# Replacements in a minibinder against a DUF7296 protein

The target is a DUF7296 domain-containing protein from Pseudonocardiaceae.

Target sequence: MKFYEFRQTNTGGRFVFDRARGITKHVVIEATSAEEANRRASEIGLNFDDADTCCGERWQLAEDFDGCGGYDVPTVEDGSTPAEELVPEVGYLELEGPHVYVHHANGVIAGYADPGPTA

Starting binder: SLDVEKYAELIVEVIKSGGPEAREKARAILKEAALEAKKEGELNEIYLIKPRVGDLAKKVMASIESKEEKKAIHKAYRQMLYEVDEVVGEVQ

The predicted pose of the binder on its target:
Amino acid sequence: MKFYEFRQTNTGGRFVFDRARGITKHVVIEATSAEEANRRASEIGLNFDDADTCCGERWQLAEDFDGCGGYDVPTVEDGSTPAEELVPEVGYLELEGPHVYVHHANGVIAGYADPGPTA
Amino acid sequence: SLDVEKYAELIVEVIKSGGPEAREKARAILKEAALEAKKEGELNEIYLIKPRVGDLAKKVMASIESKEEKKAIHKAYRQMLYEVDEVVGEVQ
């Protein structure tokens, strides 16, 4: 089992947020492969066909290559930052909850990097 | 039209060399490519760089024995995918 990060870009000038489905800036999925992670991401509601802007892809598919792909613990920023240690951006994001959701294989969704109400 | 091969090769060379400045250098190359594509009126061609860098990076990784070096290259390639959209936003 590995953890695969799906990092959302702000295609169209906004981030998609869905607390009920566990979708936010960073979505991390525990899976046996990148293929399984991608399938689960689609089932969760990540839209890999979201080309509603002239200038970008909202989500990138996960990839395994030559023994590389995913991480042993939930991380974001391509493995640089443990999910629970991410410092959330405040002010300019229209997110009212965690900036990271980790979707465990057992169905548990853990939220991290929650800046709370903006002052 | 944008010279996709030229920029993909430059990016992979920077990624392969590694180091703390590799991410910044790769981003600078992406920005140069985006400015060229914009000047040609074909900014969307910047997205052709993604699959070509992927192909080249995978070939480099296949020739490397060090697991740590493979991981570093793979990580840098994945980061480049996200930075393409950011760079496009900067040059518009």

All structures and binding effects described here are computed predictions, not experimental measurements.

## Lys50Phe and Asp85Ile

What happens when two charged residues of the starting binder, in helices 3 and 4, become hydrophobic?

Result: The pair is predicted to destabilize the complex greatly, so the starting design remains the reference. Lys50 forms a salt bridge with target Glu57, which phenylalanine cannot do, and Asp85 rests against target Thr9 and Gly56. The variant has no reliable placement, so the cost of removing these charges is an inference.

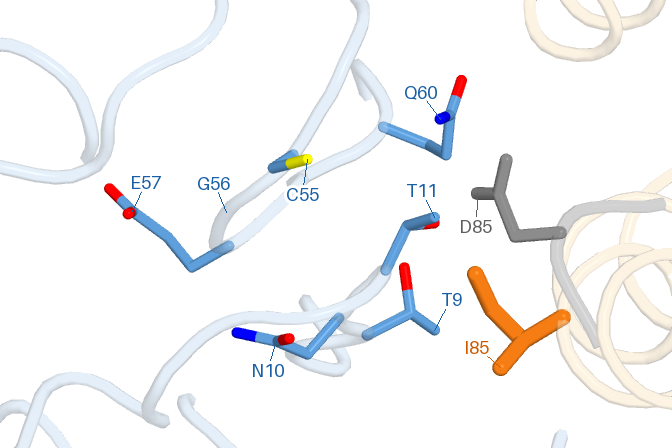
Asp85Ile near target Thr9, Gly56 and Glu57, with the old side chain gray, the new one orange and target residues blue. Dashes in these pictures mark polar contacts in a single prediction; some don't hold up in repeat predictions, and the text doesn't count them.

## Arg78Trp and Tyr82Glu

How do tryptophan and glutamate fare in helix 4?

Result: Strong destabilization is predicted. In the reference, Arg78 pairs with target Glu63 and hydrogen-bonds to the target's Leu61 backbone, while Tyr82 lies against target Arg7 and Gln60. The new contacts are uncertain, but a more negative binder probably suits this acidic site poorly.

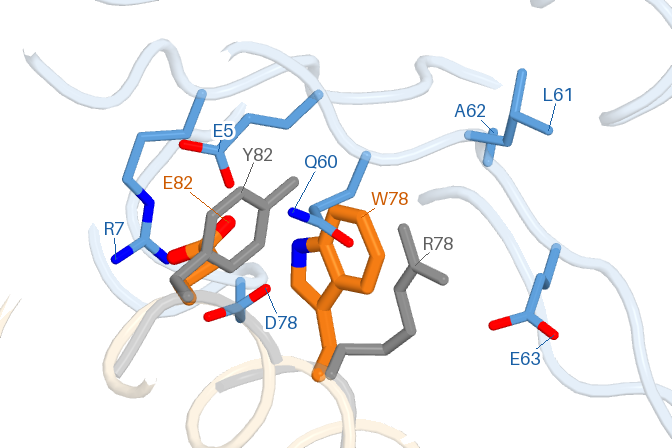
Arg78Trp and Tyr82Glu overlaid on the reference pose, near target Arg7, Gln60 and Glu63.

## Val88Trp and Gln92Met

What do hydrophobic replacements do near the binder's C-terminus?

Result: They are predicted to destabilize the complex. Val88 in helix 4 and loop residue Gln92 only graze target Cys55 and Cys54, respectively. With the variant's position unresolved, these marginal contacts do not explain the loss.

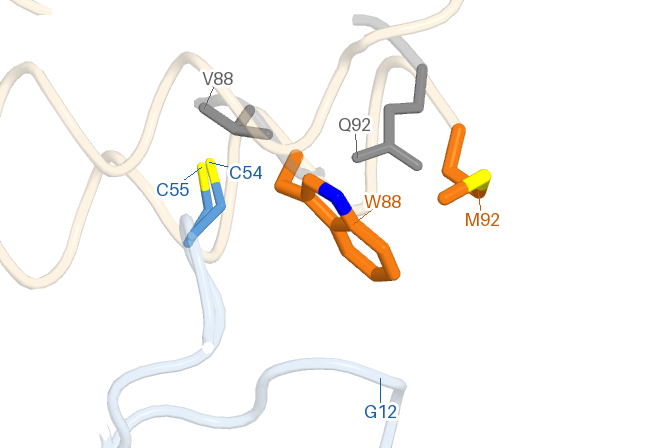
Val88Trp and Gln92Met beside target Gly12, Cys54 and Cys55.

## Leu81Phe and Tyr82Met

What if helix 4 gains one aromatic ring and loses another?

Result: The modelled complex is destabilized. Both original residues contact target Gln60, and Tyr82 also meets target Arg7. Their shapes may matter more than hydrophobicity alone, although no dependable pose confirms this.

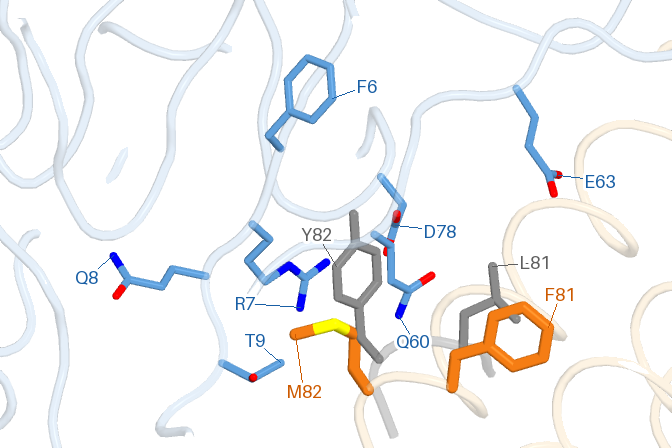
Leu81Phe and Tyr82Met near target Arg7, Thr9 and Gln60.

## Lys58Gln and Val88Ile

What follows from removing a charge in helix 3 and adding one carbon in helix 4?

Result: This variant is predicted to stabilize the complex and becomes the reference. Gln58 stays against target Phe65 but gives up the salt bridge to target Glu63. Where valine only brushed target Cys55, Ile88 sits against target Thr53 and Cys54, a plausible source of the gain. Elsewhere, binder Lys71 gains hydrogen bonds to the target backbone at Cys68 and Gly70, while binder Gln79 loses its bond to target Arg7.

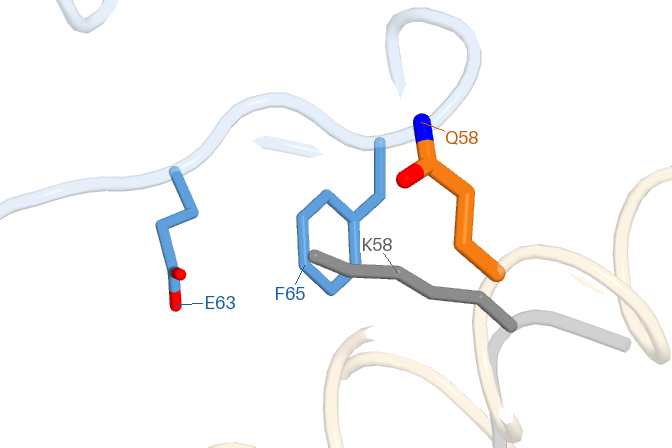
Lys58Gln beside target Glu63 and Phe65.

## Met61Tyr and Lys71Gln

How does a ring in helix 3 combine with a neutral amide in helix 4?

Result: Together they are predicted to destabilize the complex severely. Met61 contacts target Phe65 and Cys68, and Lys71, besides its backbone bonds, lies along target Cys68 and Tyr71. The variant's geometry is uncertain, but tyrosine may crowd the site and glutamine may fall short, outweighing any relief of repulsion from target Lys2.

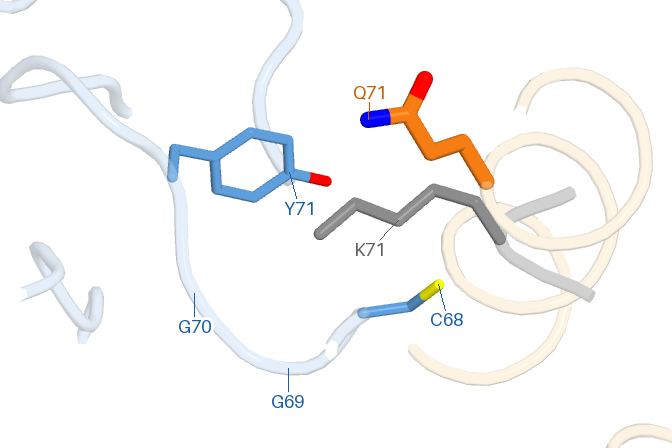
Lys71Gln beside target Cys68, Gly69, Gly70 and Tyr71.

## Gln58Lys and His74Phe

What happens when lysine returns to helix 3 and phenylalanine enters helix 4?

Result: Stabilization is predicted, and both replacements are carried forward. Lys58 recovers its salt bridge to target Glu63. His74 donated a hydrogen bond to that residue's backbone and touched target Phe65 and Cys68; Phe74 instead lies across target Glu63, Cys68 and Gly69. Nonpolar packing may repay the lost bond, though neither replacement is isolated. Binder Gln79 regains its bond to target Arg7, and binder Lys71 loses its backbone bonds.

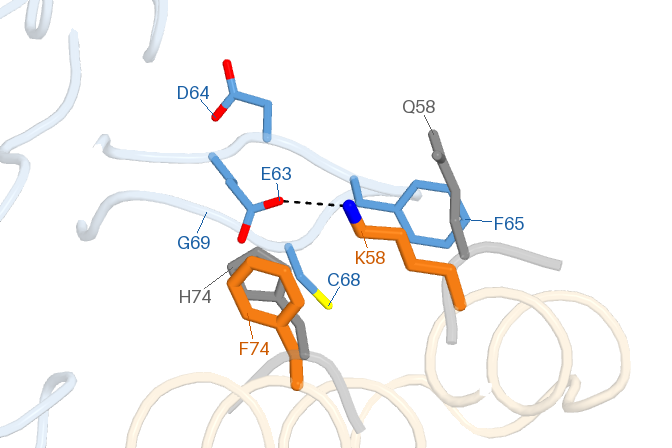
His74Phe and Gln58Lys near target Glu63, Phe65, Cys68 and Gly69.

## Arg78Tyr and Gln79Met

What is the effect of making these helix 4 neighbours less polar?

Result: The complex is predicted to be far less stable. Tyrosine cannot reproduce the Arg78 salt bridge to target Glu63, and methionine is a poor substitute for Gln79 in bonding to target Arg7. These losses may explain why no clear binding arrangement emerges.

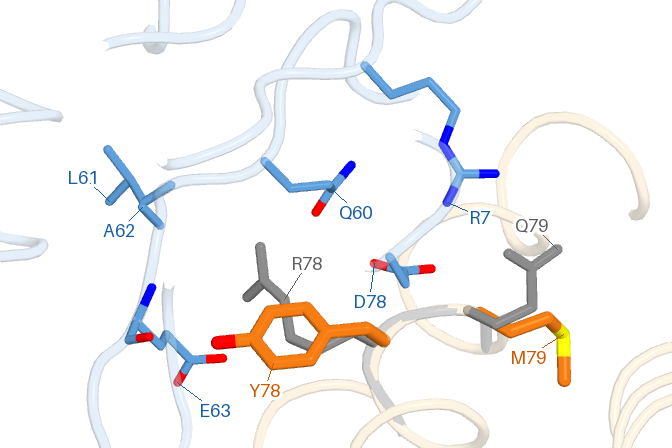
Arg78Tyr and Gln79Met overlaid on the reference pose, near target Arg7, Leu61 and Glu63.

## Lys75Arg and Arg78Asn

What if the arginine sits one turn earlier in helix 4?

Result: This is expected to destabilize the complex sharply. Lys75 contacts target Asp78, but the new side chains cannot be placed reliably. Asn78 is neutral and probably too short to span target Leu61 and Glu63, and Arg75 apparently does not compensate.

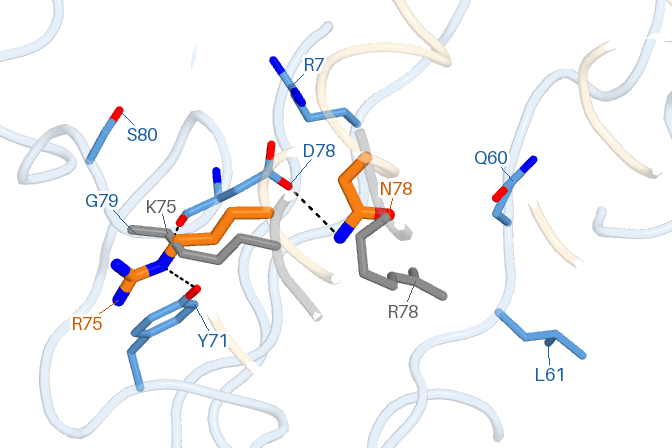
Arg78Asn and Lys75Arg near target Leu61, Asp78 and Ser80.

## Met61Glu and Tyr82Phe

How does the binder respond to an added acid in helix 3 and a removed hydroxyl in helix 4?

Result: The prediction is a large destabilization, with an uncertain pose. Glutamate probably suits the nonpolar patch of target Phe65 and Cys68 less well than methionine. Phe82 retains a ring that could meet target Arg7 and Gln60, but the hydroxyl's separate value is unknown.

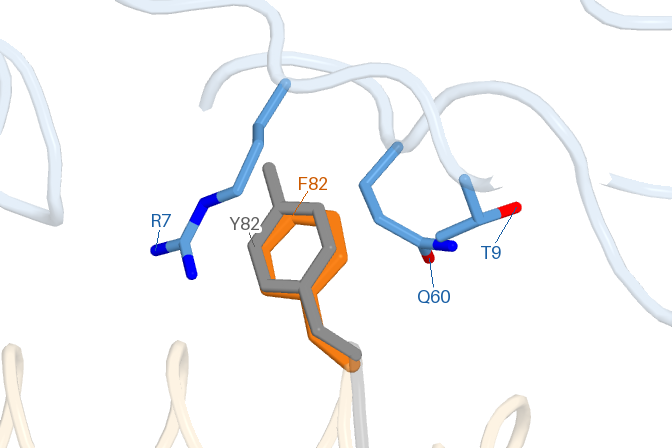
Tyr82Phe overlaid on the reference pose, beside target Arg7, Thr9 and Gln60.

## Phe74Arg and Arg78Met

What happens when hydrophobic and positive positions trade places in helix 4?

Result: The exchange is predicted to destabilize the complex greatly. It removes both the ring against target Glu63, Cys68 and Gly69 and the arginine that links target Leu61 and Glu63. The new contacts are unresolved, but preserving net charge seems insufficient.

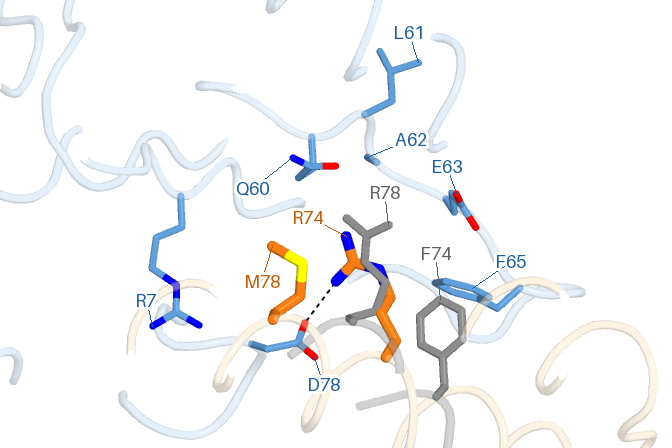
Phe74Arg and Arg78Met near target Leu61, Glu63 and Phe65.

## Tyr47Phe and Met61Ile

What comes of removing a hydroxyl and introducing a branched side chain in helix 3?

Result: The pair is predicted to stabilize the complex greatly, making this variant the reference. Phe47 loses tyrosine's hydrogen bond to the target's Gly56 backbone, keeps contact with target Gly56 and Glu57, and adds target Asp52. Ile61 stays on target Phe65 but leaves target Cys68. Binder Lys71 again bonds to the target backbone at Cys68 and Gly70, while binder Lys58 loses its salt bridge and binder Gln79 its hydrogen bond. Better overall seating may outweigh these losses, and the credit belongs to the pair.

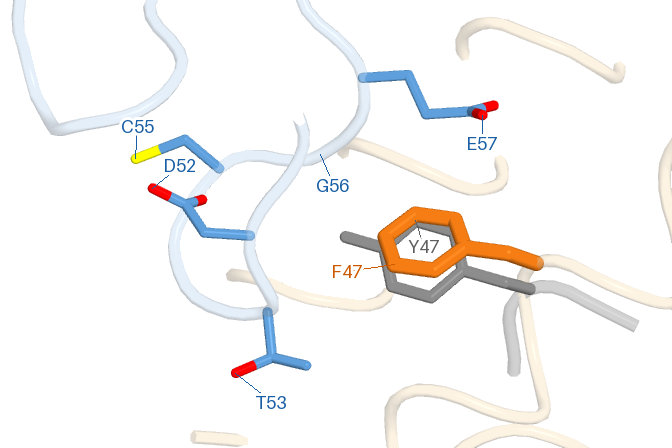
Tyr47Phe beside target Asp52, Gly56 and Glu57.

## Lys50Asn and Ile88Phe

How do a shorter side chain in helix 3 and a larger one in helix 4 fare?

Result: They strongly destabilize the modelled complex. Lys50 has a salt bridge to target Glu57 and a hydrogen bond to target Gln60, whereas Asn50 finds no lasting partner. Phe88 leaves target Thr53 for target Thr11, Cys54 and Cys55. The binder shifts, parting its Leu43 from target Thr53 and its Phe47 from target Glu57, and the new packing apparently cannot compensate.

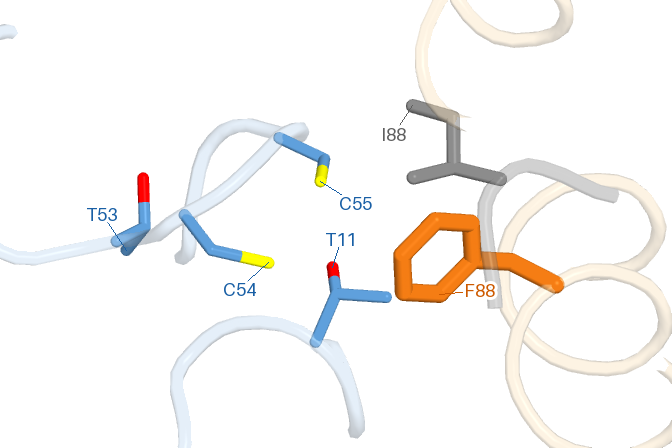
Ile88Phe near target Thr11, Thr53, Cys54 and Cys55.

## Ile61Leu and Ile88Val

Do conservative aliphatic replacements in helices 3 and 4 matter?

Result: Substantial destabilization is predicted. Binder Leu61 still meets target Phe65, but Val88 no longer holds target Thr53. Binder Leu43 also loses that threonine, and Phe47 loses target Asp52 and Glu57. Small shape changes seem to spread across the interface, and the returning salt bridge from binder Lys58 does not rescue it.

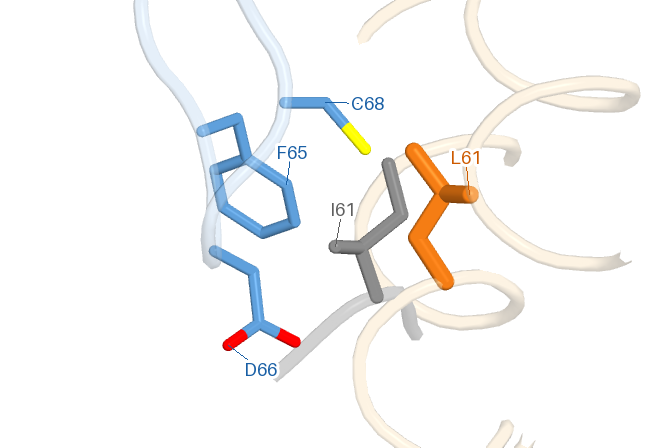
Ile61Leu beside target Phe65, Asp66 and Cys68.

## Ile61Ala and Phe74His

What if alanine enters helix 3 while histidine returns to helix 4?

Result: The variant is predicted to destabilize the complex heavily. Ala61 still touches target Phe65, and His74 bonds to the target's Glu63 backbone but lacks phenylalanine's contact with target Cys68. Binder Arg78 also loses its salt bridge. That loss and the reduced nonpolar bulk could both contribute.

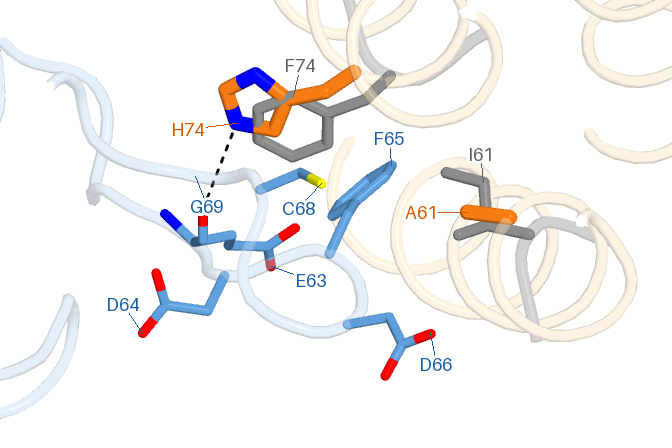
Phe74His and Ile61Ala near target Glu63, Phe65, Cys68 and Gly69.

## Lys50Arg and Gly54Arg

What do two arginines do in helix 3?

Result: They are predicted to destabilize the complex greatly, leaving the reference unchanged. Where glycine only skimmed target Phe65, Arg54 rests against it and pairs with target Glu63. Arg50, however, merely brushes target Gly56, Glu57 and Gln60, losing lysine's polar bonds, and binder Phe47 loses target Asp52 and Glu57. Placement of charge appears to matter more than its amount.

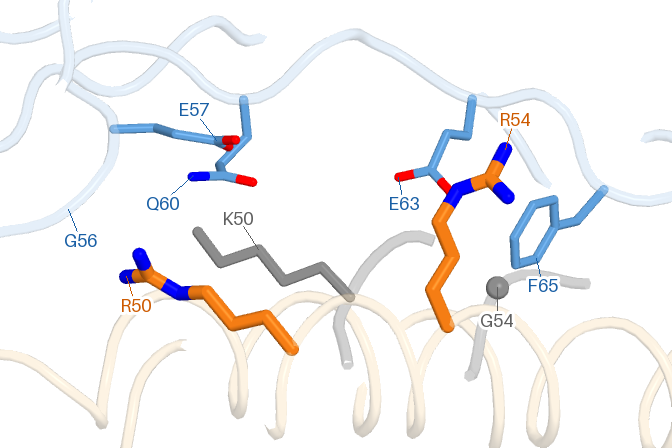
Lys50Arg and Gly54Arg near target Glu57, Gln60, Glu63 and Phe65.

## What this target wants from a binder

The best design carries Tyr47Phe, Met61Ile, His74Phe and Val88Ile, and is predicted to form a far more stable complex than the starting binder.

Final binder: SLDVEKYAELIVEVIKSGGPEAREKARAILKEAALEAKKEGELNEIFLIKPRVGDLAKKVIASIESKEEKKAIFKAYRQMLYEVDEVIGEVQ

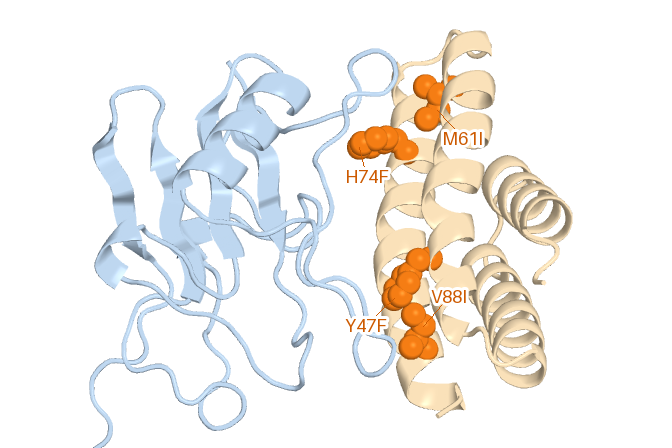
The final complex, with the target pale blue, the binder pale orange and side chains that differ from the start as orange spheres.

The predictions favor closely fitted hydrophobic side chains on helices 3 and 4, facing the target's loops. Binder Phe47 meets target Asp52, Gly56 and Glu57, binder Ile61 and Phe74 cover target Phe65, and binder Leu43 and Ile88 meet target Thr53. Binder Leu81 and Tyr82 rest on target Gln60, with the tyrosine also reaching target Arg7.

They also favor well-placed positive charges: Lys50 for target Glu57, Arg78 for target Glu63 and the target's Leu61 backbone, and Lys71 for the target backbone at Cys68 and Gly70. Binder Lys70 and Tyr77 engage target Asp66 and Glu63, respectively, but are untested.

Because replacements come in pairs, preferences at single positions remain inferences. With that caution, the predictions disfavor replacing binder Lys50, Arg78 or Tyr82, putting rings at binder positions 61 or 88 or an acid at 61, and shrinking or reshaping either isoleucine.